# Designing a minibinder against TonB, variant by variant

The starting design is a 92-residue minibinder that lays its fourth strand alongside a strand of the target, the energy transducer TonB from Tsuneonella, possibly just one domain of it.

Target sequence: MDTPARRIAGALRDSDYPRAARSARLEGTVVIGFRVRTDGRVDRCNVVKSSGHAIFDDLTCRLFVERYRFQPATDEAGKPVETYLQTDFTWSTRRMR

Starting design: MSEAELAYVNRRAFELYREASRDPAGAEAFLRRLAEELRRRGFEAEVRRKESPEGPSYSLLVRRPGRPGLLFMFYRQADGRYAMDFRPYLPR

Modelled complex:
Amino acid sequence: MDTPARRIAGALRDSDYPRAARSARLEGTVVIGFRVRTDGRVDRCNVVKSSGHAIFDDLTCRLFVERYRFQPATDEAGKPVETYLQTDFTWSTRRMR
Amino acid sequence: MSEAELAYVNRRAFELYREASRDPAGAEAFLRRLAEELRRRGFEAEVRRKESPEGPSYSLLVRRPGRPGLLFMFYRQADGRYAMDFRPYLPR
């Protein structure tokens, strides 16, 4: 049965907010695309739509590659397959959600 | 497909995904419009519907005839929104 990749670990936290960006009160939403491998790890992260700040764009991809783990997607036969996802992430000085 | 064609198809599919996330009831109509657009540009484009416990899900296969393509999957989630991924499609 075809199934999506499902995130099983990984998060971005308030402590990840770069000090310079927090001091300057920079905020933004980045859209990233990335590959989920059949082993559940993330690679090939790229910025699809910039947050307006390279510091957020680069950091979001780096942390996704470092921290995120997925249960891999499956094809119709239930075999694990690689897939490509997009997601957004908002860097905000109040809360990151 | 060429690199430029892949970029175009991916951009259009993600734009459509955003529309379908805002209006899940119109998701099939959005997908069929995209498939028609791609066919006008010379792609083979096929939409299939599957039922799931959360509601209808869809796939969109896009390729040039006789060449590897892309398979987009639109999964209905428990909250009623769609998630999308894509994967290479290799002929057998």
């Amino acid at each position: 049965m075809d199934t999506p990749a499902r995130r099983i670990a990984g998060a971005l936290r308030d402590s990840d907010y770069p000090r310079a960006a927090r001091s300057a009160r920079l905020e933004g939403t980045v859209v990233i695309g990335f590959r989920v491998r059949t082993d559940g790890r993330v690679d090939r992260c790229n910025v699809v739509k910039s947050s307006g700040h390279a510091i957020f764009d680069d950091l979001t991809c780096r942390l996704f590659v470092e921290r995120y783990r997925f249960q891999p997607a499956t094809d119709e036969a239930g075999k694990p397959v690689e897939t490509y996802l997009q997601t957004d992430f908002t860097w905000s000085t109040r809360r990151m959600r | 497909m060429s690199e430029a064609e892949l970029a175009y198809v991916n951009r259009r599919a993600f734009e459509l995904y955003r529309e379908a996330s805002r209006d899940p009831a119109g998701a099939e109509a959005f997908l069929r419009r995209l498939a028609e657009e791609l066919r006008r540009r010379g792609f083979e484009a096929e939409v299939r519907r599957k039922e799931s416990p959360e509601g209808p899900s869809y796939s969109l296969l896009v390729r040039r005839p006789g060449r590897p393509g892309l398979l987009f999957m639109f999964y209905r989630q428990a909250d009623g929104r769609y998630a999308m991924d894509f994967r290479p499609y290799l002929p057998r």

The binder's Phe86 pairs backbones with the target's Tyr84, while binder strands 1 and 3 meet the target's N-terminal loop. However plausible they look, all structures and binding effects here are computed, not measured.

## 1. K50T/F86H

The binder's Lys50 forms a salt bridge with target Asp2, and Phe86 packs against target Tyr84. Is K50T/F86H a poorer binder than the starting design?

Yes, it is predicted to be poorer, with no reliable placement on the target. Losing either the charge or the hydrophobic ring could be responsible.

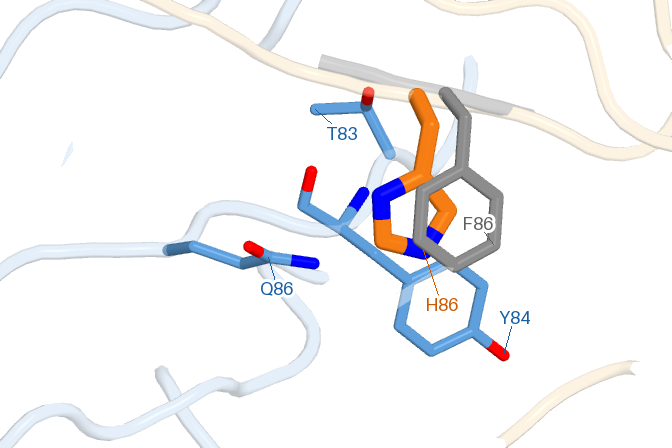
F86H near target Thr83, Tyr84 and Gln86, with the old side chain gray, the new one orange and target residues blue. The close-ups each come from a single predicted structure, whose polar contacts are dashed; a bond that most other predictions lack is treated as absent in the text.

## 2. F86L

If leucine alone replaced the binder's Phe86, the partner of target Tyr84, would the complex be more or less stable?

Much less stable, in the prediction, and no convincing arrangement emerges. Leucine keeps the backbone groups and the hydrophobicity, so the flat ring probably matters.

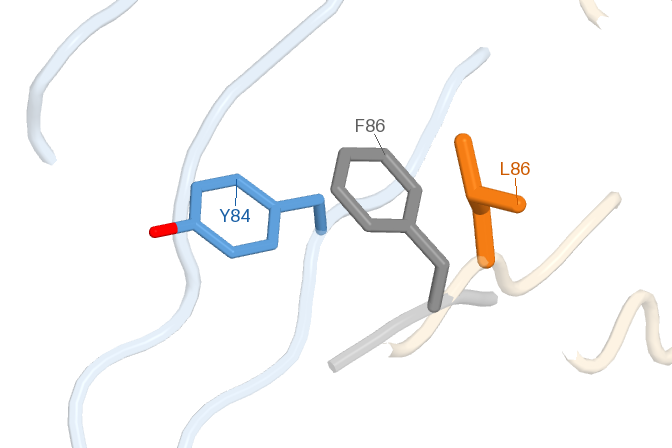
F86L beside target Tyr84.

## 3. Y58F/M73N/A83L

The binder's Met73 rests against target Asp2, while Tyr58 and Ala83 make no lasting contact. Would Y58F/M73N/A83L be preferred for engaging the target?

Yes, it is expected to bind better and becomes the running best. Leu83 reaches target Pro4 and Leu85, Asn73 only grazes Asp2, and Phe58 stays uninvolved. The binder's Asp85 and Phe86 gain hydrogen bonds to target Thr83, and Arg87 a salt bridge to Asp2. The added hydrophobic packing may help, though no substitution is tested alone.

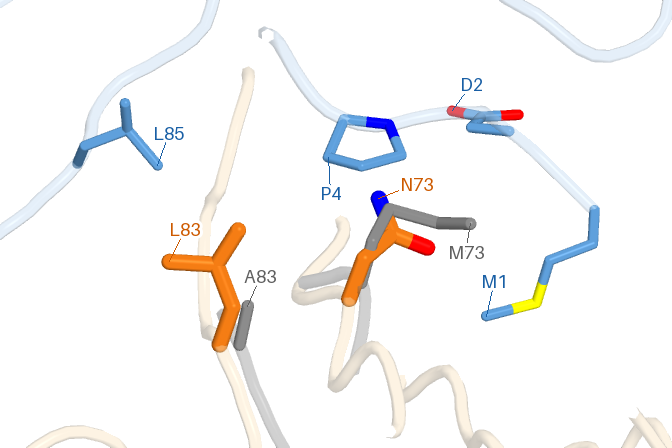
M73N and A83L with target Met1, Asp2, Pro4 and Leu85.

## 4. F14M/Y75R/D85N

The binder's helix residue Phe14 touches target Gln86, Tyr75 on strand 3 covers target Thr3 and Pro4, and Asp85 contacts target Thr83 and Leu85. Is F14M/Y75R/D85N a poorer binder than the running best?

Yes, far poorer by prediction, without a dependable binding mode. Three contact sites change together, obscuring the cause.

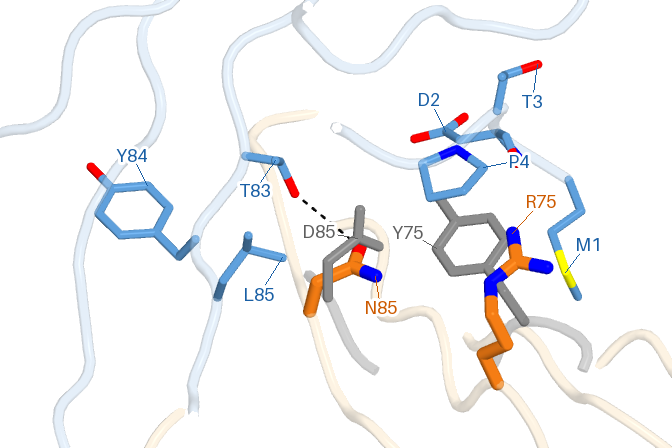
D85N and Y75R amid target Met1 to Pro4 and Thr83 to Leu85.

## 5. R48L/Y75K

The binder's Arg48 brushes target Glu76, and Tyr75 lies on Thr3 and Pro4. Would R48L/Y75K make the complex more or less stable?

The modelled complex is much less stable, its geometry uncertain. A flexible, charged lysine may be a poor replacement for a ring against proline, though losing Arg48 could contribute.

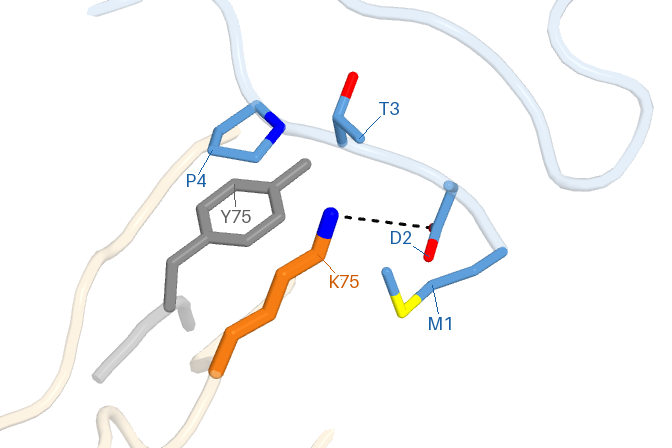
Y75K by target Met1 to Pro4.

## 6. F14Y/R87Q

The binder's Phe14 meets target Gln86. Arg87, on strand 4, pairs with target Asp2, packs against Val81 and Thr83, and hydrogen-bonds to the latter. Would F14Y/R87Q be preferred over the running best?

No, the running best is predicted to bind far better, and the variant finds no clear position. Glutamine cannot form the salt bridge, a plausible cause, but Tyr14 may share the blame.

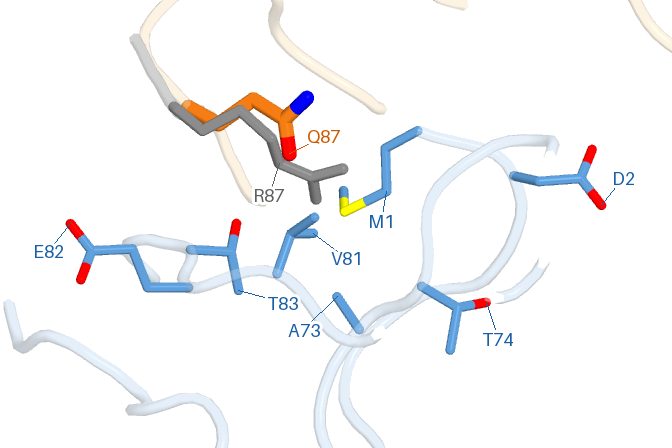
R87Q with target residues including Asp2, Val81 and Thr83.

## 7. K50P/Y75L

The binder's Lys50 now just skims target Met1, while Tyr75 covers Thr3 and Pro4. Is K50P/Y75L a poorer binder?

Yes, much poorer as computed, with no trustworthy docking. Proline may disrupt strand 1, and leucine offers the target loop less surface than tyrosine.

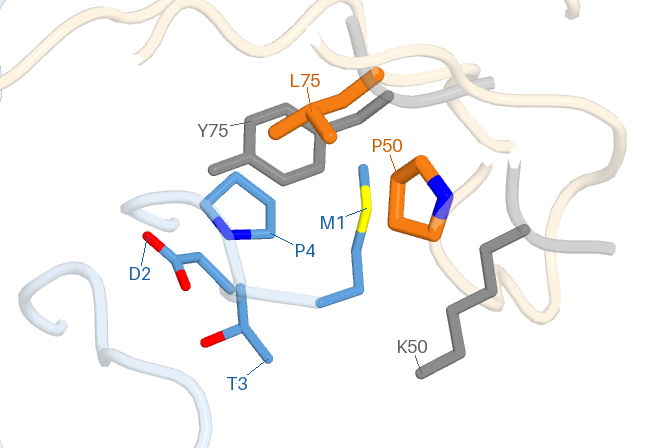
Y75L and K50P, laid onto the earlier design's pose, near target Met1 to Pro4.

## 8. F58L/Y75T/F86W

The binder's Phe58 has no persistent contact, Tyr75 sits on the target's N-terminal loop, and Phe86 holds target Thr83 and Tyr84. Would F58L/Y75T/F86W leave the complex more or less stable?

Predicted stability falls sharply, and the placement is unresolved. Threonine may be too small for its site, or tryptophan too bulky.

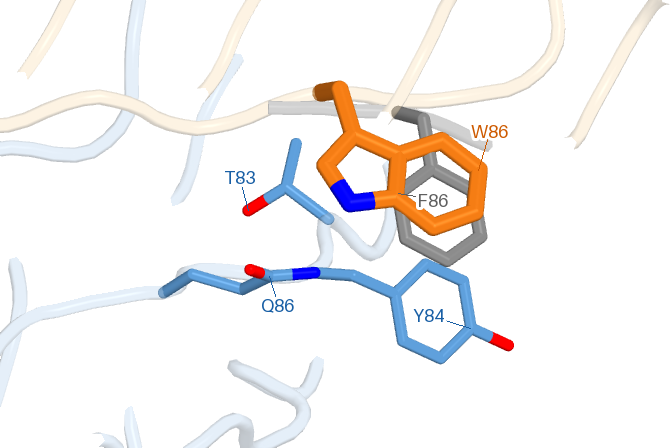
F86W near target Thr83, Tyr84 and Gln86.

## 9. F14H

The binder's Phe14 leans on target Gln86 from helix 1. Would F14H be preferred over the running best?

Yes, it is predicted to bind better, and it is carried forward. His14 packs against the same glutamine, so the contacts don't explain the gain. A polar ring may simply suit the amide better.

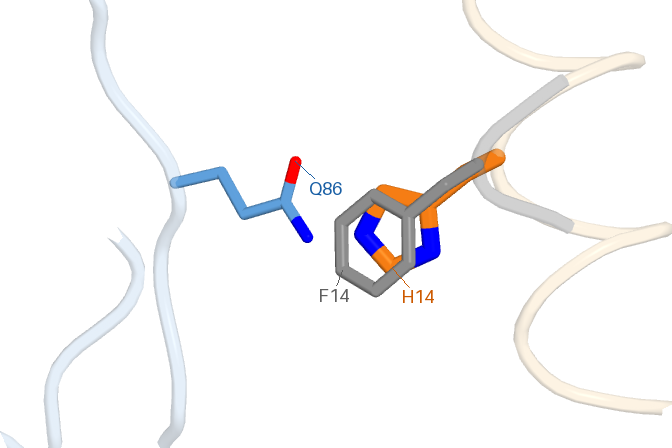
F14H beside target Gln86.

## 10. S57N/Y75L/R87S

The binder's Ser57 grazes target Met1, Tyr75 spans Asp2 to Pro4, and Arg87 contacts Asp2, Val81 and Thr83. Is S57N/Y75L/R87S a poorer binder?

Yes, predicted binding is far weaker, with no settled orientation. Removing both a ring and a positive charge probably loosens the hold on the target's N-terminus.

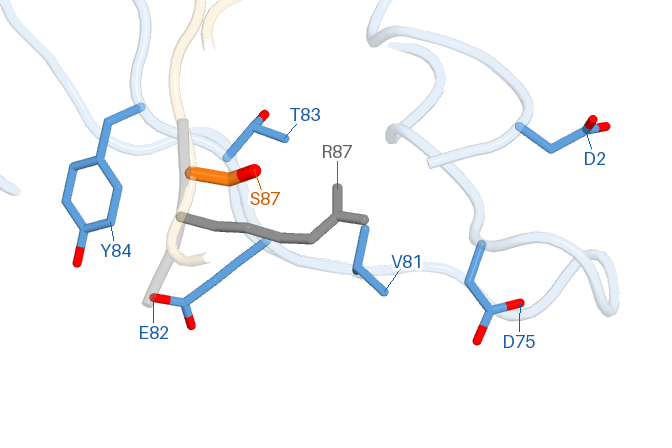
R87S with target residues including Asp2, Val81 and Thr83.

## 11. F86L

The binder's Phe86 hydrogen-bonds through its backbone to target Thr83 and Tyr84, and packs against the latter. With F86L in the current design, would the complex be more or less stable?

Again it is computed to be far less stable, with no credible fit. The intervening substitutions apparently cannot compensate for the missing ring.

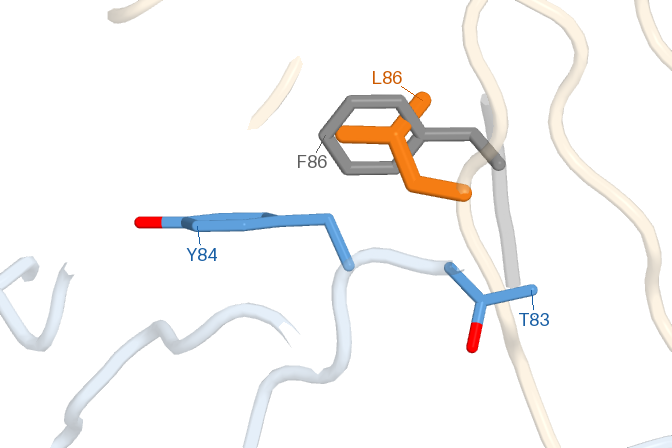
F86L beside target Thr83 and Tyr84.

## 12. L83F/D85W/F86M

On binder strand 4, Leu83 touches target Pro4, Asp85 meets target Thr83 and Leu85, and Phe86 holds target Thr83 and Tyr84. Would L83F/D85W/F86M be preferred?

No, the running best is expected to bind much better. Phe83 adds contact with target Leu85, and Trp85 spreads onto Asp2, Thr3 and Pro4. However, binder positions 85 and 86 lose their hydrogen bonds to target Thr83, and Tyr75 leaves Thr3. Tryptophan may crowd the loop, and methionine lacks the ring at 86.

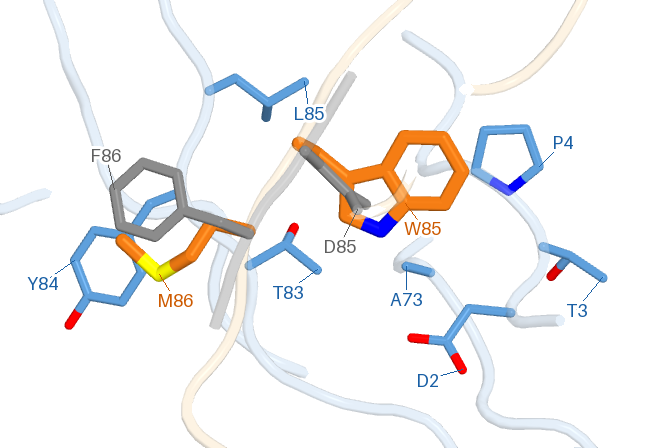
D85W and F86M with target residues including Asp2 to Pro4 and Thr83 to Leu85.

## 13. D85M/F86Y

The binder's Asp85 hydrogen-bonds to target Thr83 and lies against Leu85, while Phe86 pairs with Tyr84. Is D85M/F86Y a poorer binder than the running best?

No, it is predicted to be far better, and takes over as the running best. Met85 packs against target Pro4, Ala5, Thr83 and Leu85, and Tyr86 preserves the strand pairing. The binder's Ser57, Ser59 and Asn73 now pack on target Met1, although His14 loses its packing on Gln86 and Leu83 on Pro4. Methionine plausibly suits this largely nonpolar patch better than aspartate, but its effect cannot be separated from tyrosine's.

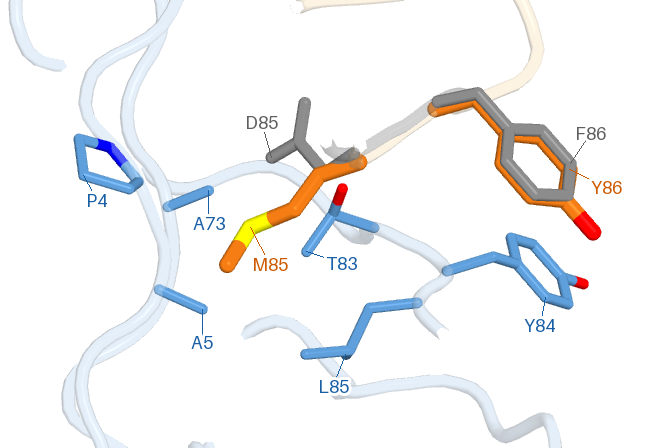
D85M and F86Y with target residues including Pro4, Ala5 and Thr83 to Leu85.

## 14. S57G/R87N

The binder's Ser57 touches target Met1, and Arg87 pairs with Asp2 while lying along Val81 and Glu82. Would S57G/R87N make the complex more or less stable?

Much less stable, by prediction, with no well-defined binding mode. Asparagine lacks arginine's reach and charge, and glycine may loosen strand 2.

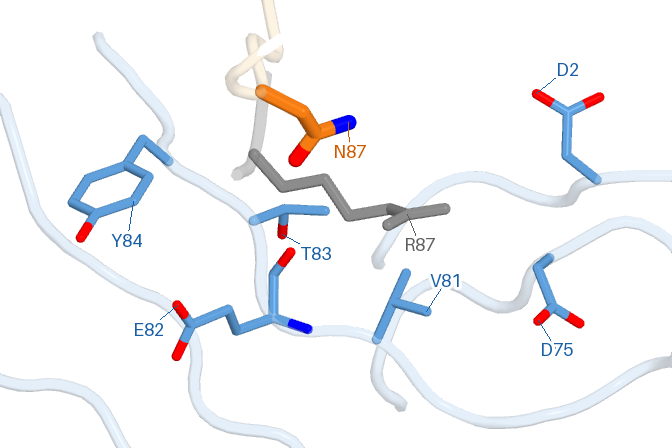
R87N with target residues including Asp2, Val81 and Glu82.

## 15. L71K/Y75F/M84A

The binder's Leu71 brushes target Asp2, and Met84 skims target Tyr84 and Leu85. Tyr75 covers Met1 to Pro4 and hydrogen-bonds to Asp2's backbone. Would L71K/Y75F/M84A be preferred?

No, the running best is computed to bind far better. Lys71 gains salt bridges to target Asp2 and Glu76, His14 regains Gln86, and Ala84 remains marginal. Phe75 keeps the packing but lacks the hydrogen bond. Asn73 also loses its bond to Asp2's backbone and, like Ser57, its packing on Met1. These losses may outweigh the new charge pairs.

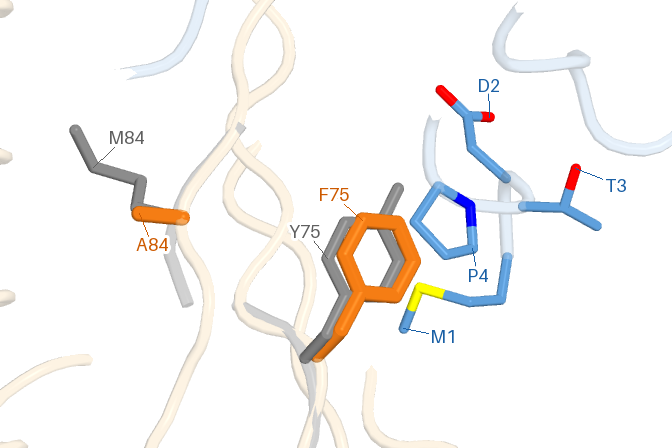
Y75F and M84A with target Met1 to Pro4.

## 16. Y75T/P88L

The binder's Tyr75 cradles target Met1 to Pro4, and Pro88 lightly touches Glu82 and Tyr84. Is Y75T/P88L a poorer binder?

Yes, far poorer in the prediction, without a reliable placement. Threonine probably cannot span the loop, though replacing proline may also alter strand 4.

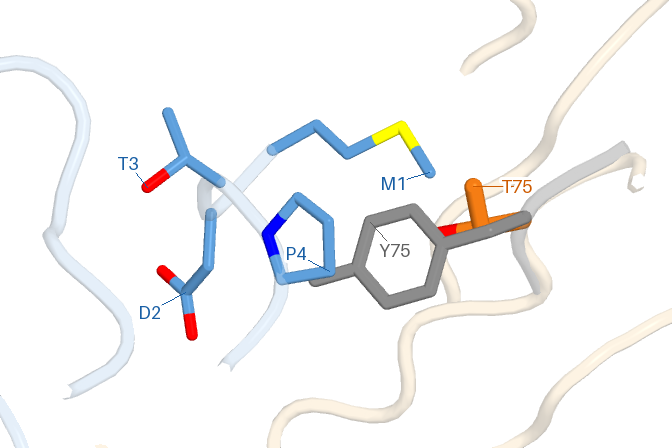
Y75T, laid onto the earlier design's pose, near target Met1 to Pro4.

## What this target wants

The best design overall is variant 13, carrying F14H/Y58F/M73N/A83L/D85M/F86Y. It is predicted to bind far better than the start, with a confidently modelled interface.

Final design: MSEAELAYVNRRAHELYREASRDPAGAEAFLRRLAEELRRRGFEAEVRRKESPEGPSFSLLVRRPGRPGLLFNFYRQADGRYLMMYRPYLPR

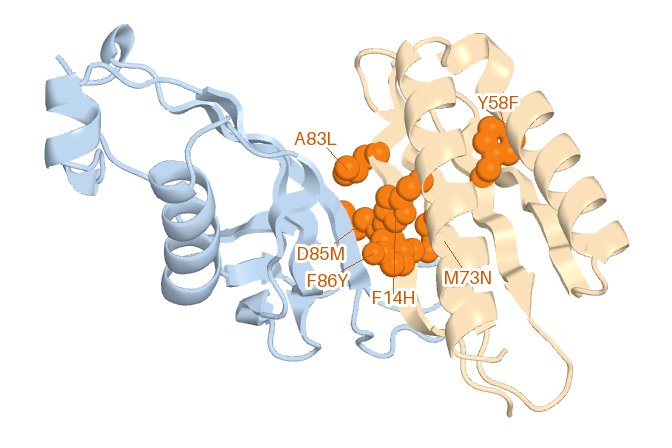
The final complex, with the target pale blue, the binder pale orange and side chains that differ from the start as orange spheres.

The predictions favor pairing with the target's strand while gripping its N-terminal loop. Along binder strand 4, that means flexible, hydrophobic methionine at 85, phenylalanine or tyrosine at 86 against target Tyr84, and arginine at 87 reaching target Asp2.

On strand 3, they favor Tyr75, whose ring covers the target loop, with Asn73 hydrogen-bonding to Asp2. Binder Lys50, Ser57 and Ser59 pack around target Met1. Histidine is preferred to phenylalanine at binder position 14, and in the final model it hydrogen-bonds to target Gln86.

The clearest thing to avoid is leucine at binder position 86. Every variant replacing Tyr75 or Arg87 also fares much worse in the predictions, though always alongside other substitutions. Extra bulk or new salt bridges appear to be poor compensation for lost hydrogen bonds and packing at these anchors.